The starting design is a 118-residue nanobody modelled against a 4Fe-4S ferredoxin from Clostridium. Every structure and effect described here comes from computation, not measurement.

Target sequence: MGRKEMNTIIYYFTGTGNSLYIARETACYLGDCEIVPMAKLINEENIECNYDKVGIIFPIYYGGLPKIVLEFMNKLKVKEDTYVFAISTKGGTEGIPMKQIDSILKKQNNKLSFSHYVTMPDNYIKIYKVKDDEYIKNLIEKEKRILLRELNLVKDNKIKPIKKGLYYYTISPLYKSFIRSVNFKDQKLVIDGNCTRCGLCQKICPVDNIYLVNGFPSWKHECQQCMACIQACPKRSINIGKKTVNRKRYINPYVHVNDIINQKR

Starting nanobody: QVQLQESGGGLVQPGGSLRLSCAASGSFFTTLTMGWYRQVPGKERELVATINSSGDTDFADSARGRFTISRGNAKNTVYLQMNNLKPEDTAVYYCWSLTYTYTERVTWGQGTQVTVSS

Predicted complex (target, then binder):
């Protein structure tokens, strides 16, 4: 393995750690990679990237790119000969995120050279229940093994055409509605009396959307719907109305909460 | 830059033992995970063992029970104790490190040869 083959950067965004876990596993397999959170860079006017190989690793929200990831991709500039790969973490359907990335890259005379979807425990607990720990561990291990085999293509700079889905027109209106409204989705968040005023929710918000009033969280209407604050609360005091009150919480078991906190620094 | 200094490889007879060491140095605040891969000529690198900042370890099935991994007092050094070595353990062993400053970085060492032959 030559040092020139190791000039790789991976940009990631995560709410509950799944995409950070995948970014770390990808970097470990490829070797000599820099791993950089998108949230740290989102306030830059331009993001110039001179690496020969670039990874984009993110969760799927409403069938597409999270709003922060879409904003990051529109600011990212790569060289025309840069090998760009994407890996998304999903709970359900794949959606349109790889087509979104490819379209943005084509405006820069580049393309998405490789993509892969990793199935992970679904963290949108308004709709889905979190499964038991053994199921989660087995799913993650199985998906990791599949990913590592696929990453041989990335090591060798192979081109894997993106799949053209038949669902583009049905997913796109739902996704557009999500993007228009996501910043205000925090209006549905409620805090209950079990809150210990620990401030973890403020610390973990990847976009600094939370401030404390007398130790209790208030939201600034800049939400990404990443679920980080809901899932990480040690007392389960943050909920989406009544639907999530009795739902098991999820943070990726191989990622520490402090790692998620550090993505915005 | 982060640099990894590996040592401890060599020639050993079947059933013998070797202890590999690796030290991370350079510009970083801390190591998050360190570990070892190995590569037989003509094959892909394979994981041998890792140890994270909390001391949790993980091993490939081929190494479990025969190898142990530990961190030095400074946390930037990792040791791989390899016991009951077999000819199939012959490979170049690469140290691997995940370090943190303001970003995370994965770095590989240059490798050390382990040869098990009678």
């Amino acid at each position: 393995m030559g040092r020139k083959e190791m000039n790789t950067i991976i940009y990631y965004f995560t709410g509950t750690g799944n995409s950070l876990y995948i970014a770390r596993e990808t970097a470990c397999y490829l070797g000599d990679c820099e791993i950089v959170p998108m949230a740290k860079l989102i306030n830059e006017e331009n993001i110039e990237c001179n690496y020969d190989k670039v990874g984009i690793i993110f969760p799927i929200y409403y069938g597409g790119l999270p709003k922060i990831v879409l904003e990051f991709m529109n600011k990212l500039k790569v060289k025309e000969d840069t090998y760009v790969f994407a890996i998304s973490t999903k709970g359900g359907t794949e959606g349109i995120p790889m087509k979104q990335i490819d379209s943005i890259l084509k405006k820069q005379n580049n393309k998405l050279s490789f993509s892969h979807y990793v199935t992970m425990p679904d963290n949108y607990i308004k709709i889905y229940k979190v499964k038991d720990d053994e199921y989660i561990k087995n799913l993650i291990e199985k998906e990791k093994r599949i990913l590592l085999r696929e990453l041989n293509l990335v090591k060798d700079n192979k081109i894997k055409p993106i799949k053209k889905g038949l669902y583009y027109y049905t997913i796109s209106p739902l996704y557009k509605s999500f993007i228009r409204s996501v910043n205000f989705k925090d209006q549905k968040l409620v805090i209950d009396g079990n809150c210990t005023r620990c401030g973890l929710c403020q610390k973990i918000c990847p976009v600094d959307n939370i401030y404390l009033v007398n130790g209790f969280p208030s939201w600034k209407h800049e939400c990404q719907q990443c679920m980080a604050c809901i899932q990480a609360c040690p007392k389960r005091s943050i909920n989406i109305g009544k639907k999530t009150v009795n739902r098991k919480r999820y943070i990726n078991p191989y990622v520490h909460v402090n790692d998620i906190i550090n993505q915005k620094r | 830059q982060v640099q990894l200094q590996e040592s401890g490889g060599g020639l050993v007879q079947p059933g013998g033992s070797l202890r590999l060491s690796c030290a991370a140095s350079g510009s970083f605040f801390t190591t998050l995970t360190m570990g070892w891969y190995r590569q037989v000529p003509g094959k892909e690198r394979e994981l041998v063992a890792t140890i994270n900042s909390s001391g949790d370890t993980d091993f490939a099935d081929s190494a479990r029970g025969r190898f142990t991994i530990s961190r030095g007092n400074a946390k930037n050094t990792v040791y791989l104790q390899m016991n009951n070595l077999k000819p199939e353990d012959t490979a170049v062993y690469y140290c691997w490190s995940l370090t943190y400053t303001y970003t995370e970085r994965v770095t590989w060492g240059q490798g050390t040869q382990v040869t098990v032959s009678s």

Numbering runs sequentially along each chain, without an antibody scheme.

The binder sits mainly on its CDR3 loop, where E104 and V106 form backbone hydrogen bonds with target D32, C33 and I35. Binder E104 also makes a salt bridge with target R24, while binder Y37, W96 and L98 rest against the target helix bearing R24 and C28. This design is the initial baseline.

## Candidate 1

What happens when the binder takes Y102H and E104Y?

Prediction: The pair is strongly disfavored by the calculation. Tyrosine cannot keep E104's salt bridge to target R24, a plausible cost, while Y102 bonds to target K40 through its backbone. The candidate has no reliable placement, so its contacts are unknown.

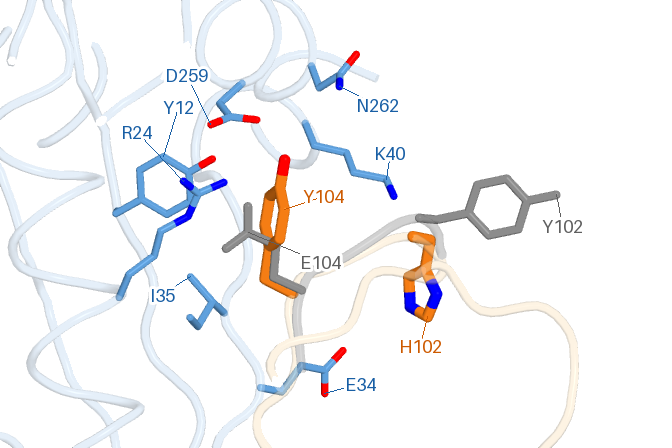
Binder E104Y and Y102H are overlaid on the baseline pose near target R24, I35 and K40, with old side chains gray, new ones orange and target residues blue. Dashes in these pictures mark polar contacts in a single prediction; the text goes by what most predictions agree on, which may be fewer bonds.

## Candidate 2

How does the binder fare with E104R and T107Y?

Prediction: A large predicted loss follows. Arginine would face target R24 with a like charge where glutamate offers attraction. Binder T107 only grazes target D32, though its bulkier replacement may contribute.

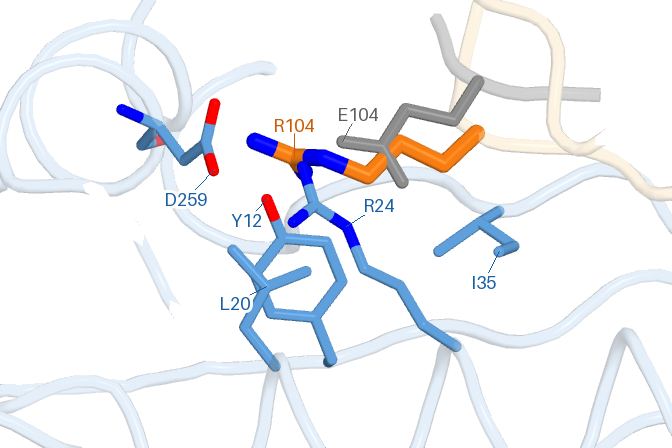
Binder E104R is overlaid on the baseline pose near target R24, I35 and D259.

## Candidate 3

What do binder substitutions W96F, Y100Q and V106K do?

Prediction: They are expected to hurt badly. In the baseline, W96 covers target C28, V106 nestles against target A27 and G31, and Y100 skims target N262. A smaller ring and a long, charged lysine could spoil the close packing.

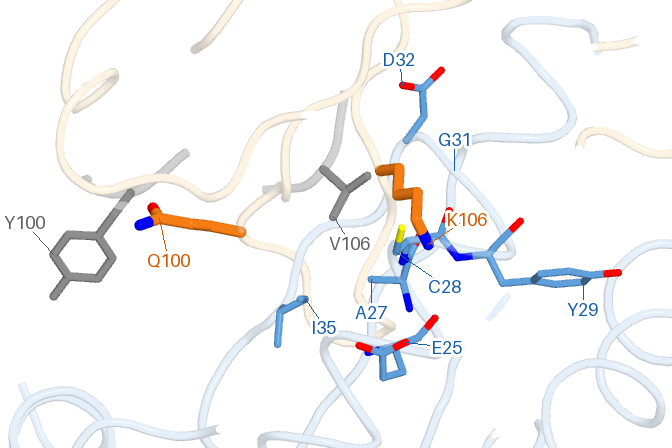
Binder V106K and Y100Q are superimposed on the baseline pose, with target A27, C28 and G31.

## Candidate 4

What comes of Y100F and Y102S in the binder?

Prediction: Predicted binding is sharply reduced. The contacts do not explain why: Y100 hardly meets target N262, and serine could in principle keep Y102's backbone bond to target K40.

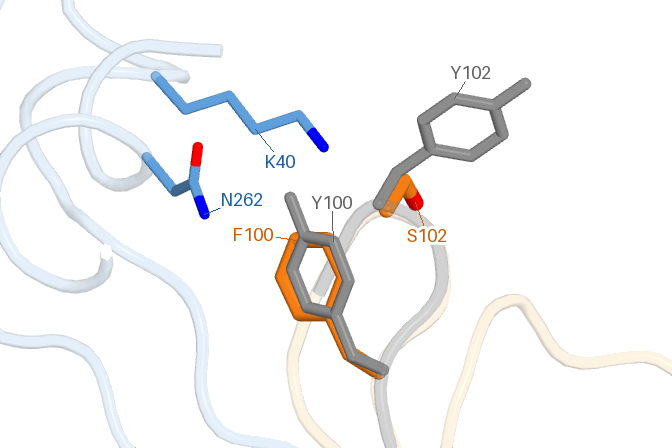
Binder Y102S and Y100F are placed on the baseline pose beside target K40 and N262.

## Candidate 5

What if the binder combines W96P, Y102H and R105G?

Prediction: This is predicted to be very damaging. Proline removes the ring covering target C28, and glycine may loosen the loop where R105 brushes target C33 and E34. Neither effect is separable from that of replacing Y102, the partner of target K40.

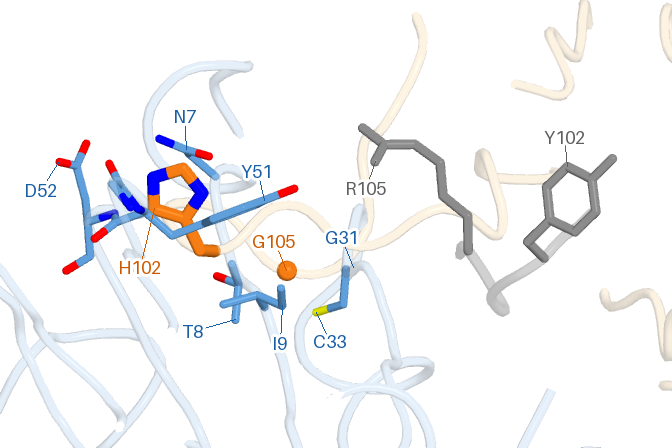
Binder Y102H and R105G are overlaid on the baseline pose, with target N7, G31, C33 and Y51.

## Candidate 6

How do R105K and V106L affect the binder?

Prediction: They bring a large predicted loss, although both preserve chemical character. R105 has only marginal contact with the target, whereas V106 fits against target A27 and G31. Leucine may be too large there to preserve the backbone pairing.

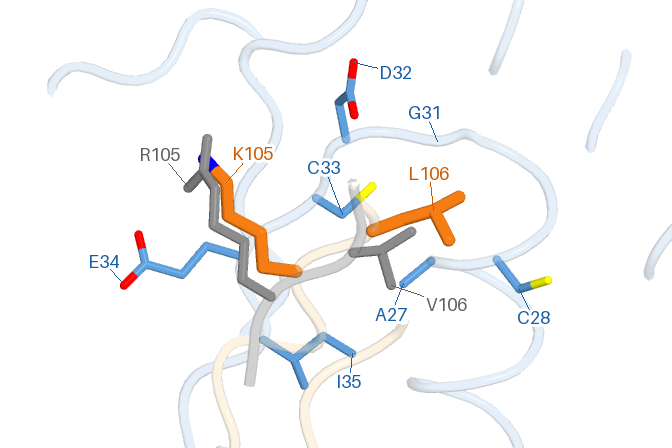
Binder V106L and R105K are superimposed on the baseline pose near target A27, G31 and E34.

## Candidate 7

What results from binder L32G with Y100R?

Prediction: The pair is disfavored by the calculation. L32, in CDR1, lightly touches target R24, as Y100 does target N262. These faint contacts explain little, and the new pose is uncertain.

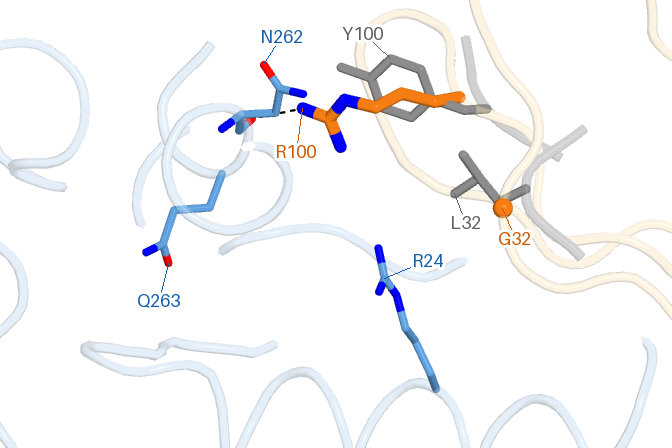
Binder Y100R and L32G appear with target R24, N262 and Q263.

## Candidate 8

How does the binder respond to V106M and T107H?

Prediction: Predicted binding is greatly reduced. Methionine is nonpolar like valine but longer, and may crowd target A27 and G31. Histidine, replacing a threonine at the fringe of target D32, could share the blame.

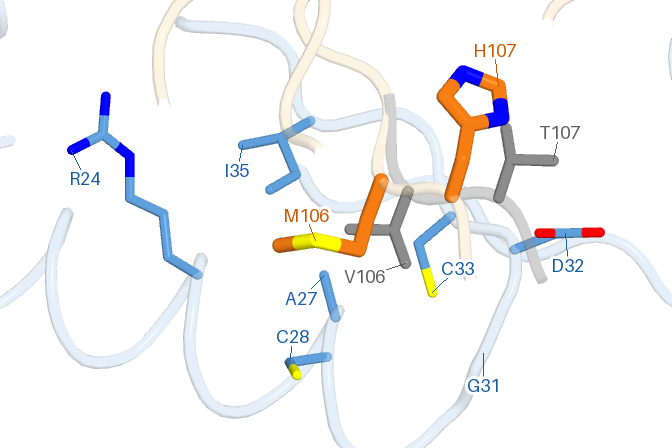
Binder V106M and T107H appear with target A27, G31 and D32.

## Candidate 9

What is the effect of binder L32V and V106N?

Prediction: Together they are expected to hurt severely. Asparagine is near valine's size, but its polar amide may suit target A27 and G31 poorly. Shortening L32, at the edge of target R24, is not tested separately.

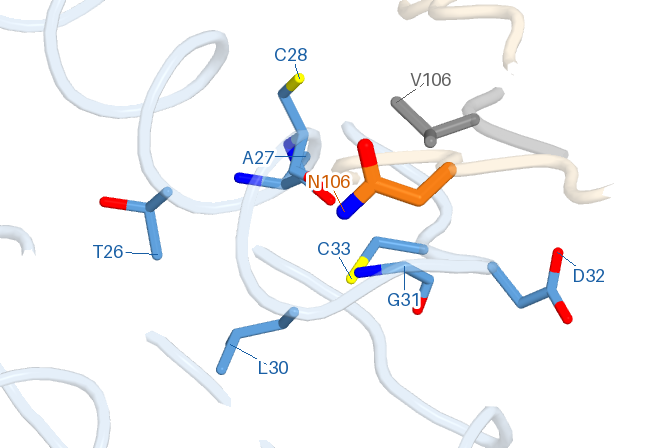
Binder V106N is placed on the baseline pose among target A27, C28, G31 and C33.

## Candidate 10

What if the binder carries L32I, L98F and T103S?

Prediction: The trio is heavily disfavored by the calculation. L98 leans on target R24, with L32 just in reach, and an aromatic ring may fit less well. Serine also lacks the methyl group T103 can offer target V36.

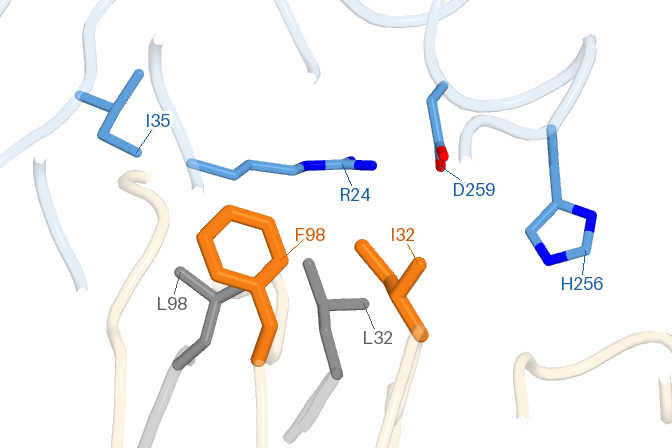
Binder L98F and L32I appear with target R24, I35 and D259.

## Candidate 11

What about binder T103S with R105K?

Prediction: The result is a predicted loss. T103 hydrogen-bonds to target E34 and lies against target V36, and serine might keep the bond while weakening the packing. With no dependable pose, a cost from lysine remains possible too.

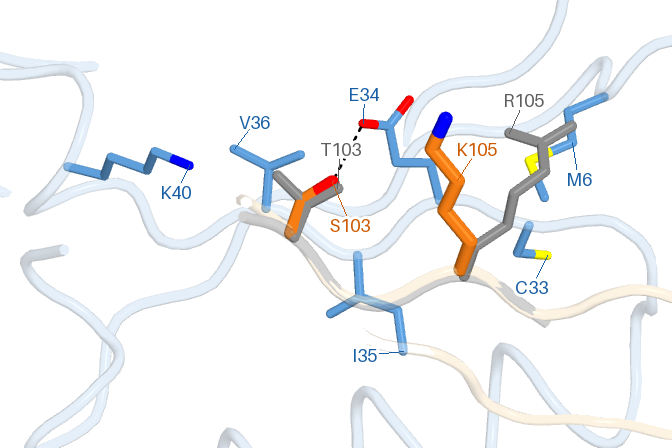
Binder T103S and R105K appear with target M6, E34 and V36.

## Candidate 12

What does T101G alone do to the binder?

Prediction: It gives a large predicted gain and enters the baseline. Neither threonine nor glycine here makes lasting contact with the target. Elsewhere, binder Y37 now meets target Y29, and binder R45 hydrogen-bonds to that residue's backbone while nearing the like-charged target K155. Glycine's flexibility may let CDR3 turn so that the framework settles closer.

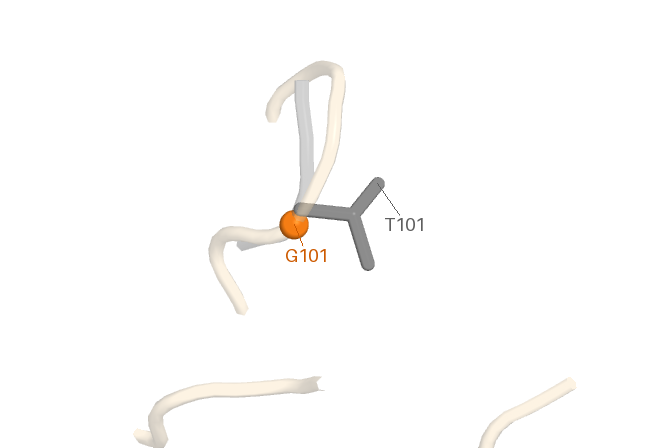
Binder T101G is shown with no target residue near enough to draw.

## Candidate 13

What follows from adding T33A and Y100R to the binder?

Prediction: Predicted binding is greatly improved, and both substitutions carry forward. R100 keeps the packing that Y100 now has against target N262 and adds a salt bridge to target D259, despite approaching positive target R24. Binder R45 now rests against target K155 without the close charge pairing.

The bridge is a likely contributor, since binder position 33 stays out of contact, but neither substitution is isolated. Y100R also features in the predicted loss of candidate 7, so its partner substitution or the presence of G101 may matter.

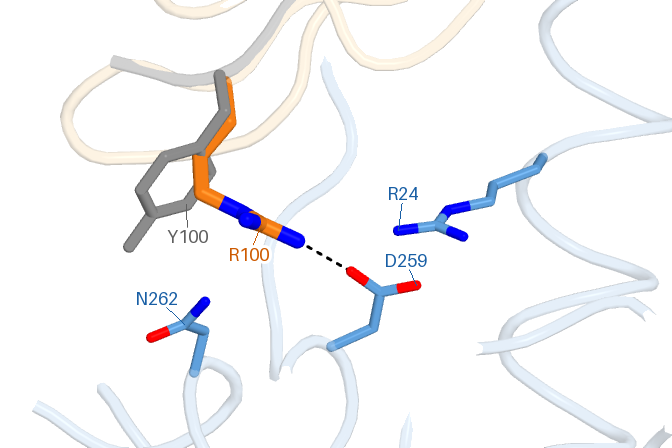
Binder Y100R appears with target R24, D259 and N262.

## Candidate 14

How does D56Q in the binder's CDR2 fare?

Prediction: Predicted binding is essentially unchanged, and the baseline stands. Neither side chain steadily engages the target, which may be why removing the charge matters little.

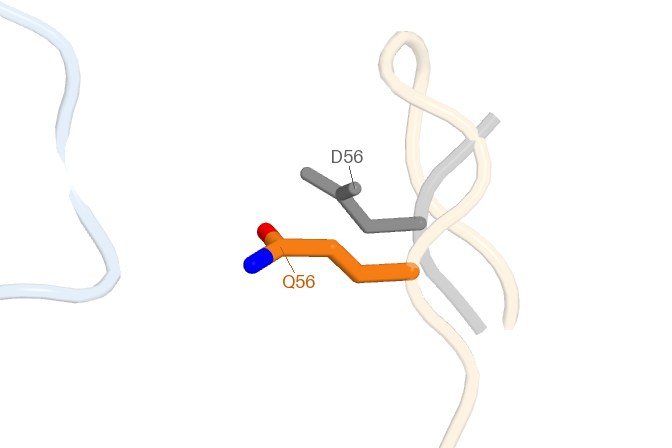
Binder D56Q is shown without any target residue in drawing range.

## Candidate 15

What happens with binder L32T, T103M and V106P?

Prediction: The set is predicted to be highly damaging. Proline lacks a backbone NH and could break V106's pairing with target C33. Methionine lacks the hydroxyl that T103 offers target E34, while L32's slight contact with target R24 gives few clues.

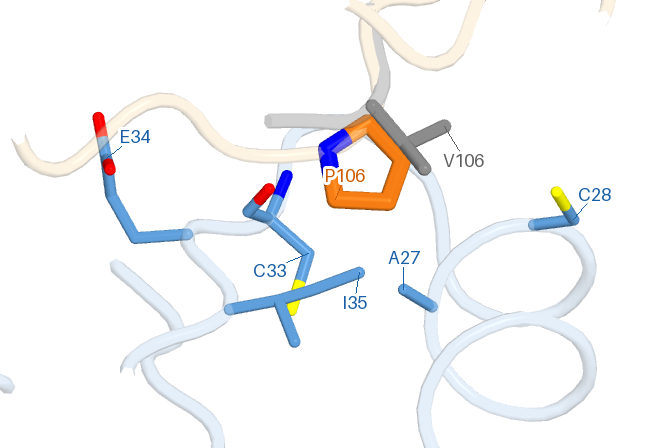
Binder V106P is overlaid on the baseline pose near target A27, C28 and C33.

## Candidate 16

What do S53D, S54M and D56Q do together in the binder?

Prediction: They are favored by the calculation and join the baseline. Where S54 merely grazes target H256, the longer, nonpolar M54 lies across target Y254, V255 and H256. Q56 hydrogen-bonds to the backbone of target P253 and meets Y254, while D53, like the serine it replaces, has no stable contact.

Binder D58 also gains a salt bridge to target K144, and binder R45 a hydrogen bond to the backbone of target L30. Since D56Q alone is neutral, its new contacts probably depend on the neighboring substitutions.

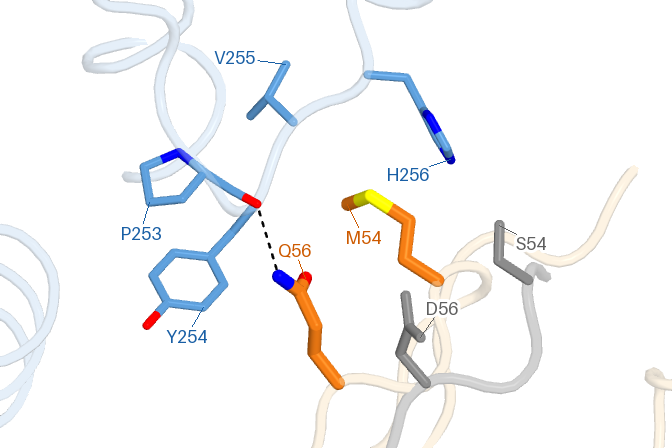
Binder S54M and Q56, from D56Q, appear with target P253, Y254, V255 and H256.

## The resulting design

The best design is candidate 16, carrying T33A, S53D, S54M, D56Q, Y100R and T101G. Its interface is confidently modelled, and its predicted binding is far better than at the start.

Final sequence: QVQLQESGGGLVQPGGSLRLSCAASGSFFTTLAMGWYRQVPGKERELVATINDMGQTDFADSARGRFTISRGNAKNTVYLQMNNLKPEDTAVYYCWSLTRGYTERVTWGQGTQVTVSS

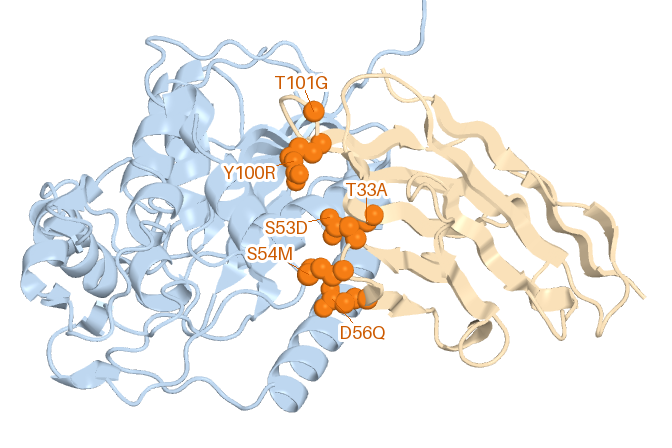
The whole complex shows the target in pale blue, the binder in pale orange and the substituted side chains as orange spheres.

## What does this target want from a binder?

The predictions favor a CDR3 that pairs backbones with target D32, C33 and I35. In the binder, that goes with a compact, nonpolar valine at 106, an acid at 104 facing target R24, and threonine at 103 for target E34 and V36. Binder Y37, W96, L98 and W108 supply hydrophobic packing along target R24 to G31.

Around this core, the calculation favors binder glycine at 101 and, alongside A33, arginine at 100 facing target D259. It also favors a CDR2 with a long nonpolar side chain at 54 and an amide at 56 for target P253 to H256, plus an acid at 58 for target K144 and R145.

The predictions argue against larger, polar or proline residues at binder 106, losing the acid at 104, and replacing L32, W96, Y102, T103 or R105. These cautions all come from combined substitutions with uncertain poses, so the cost at any one position remains an inference.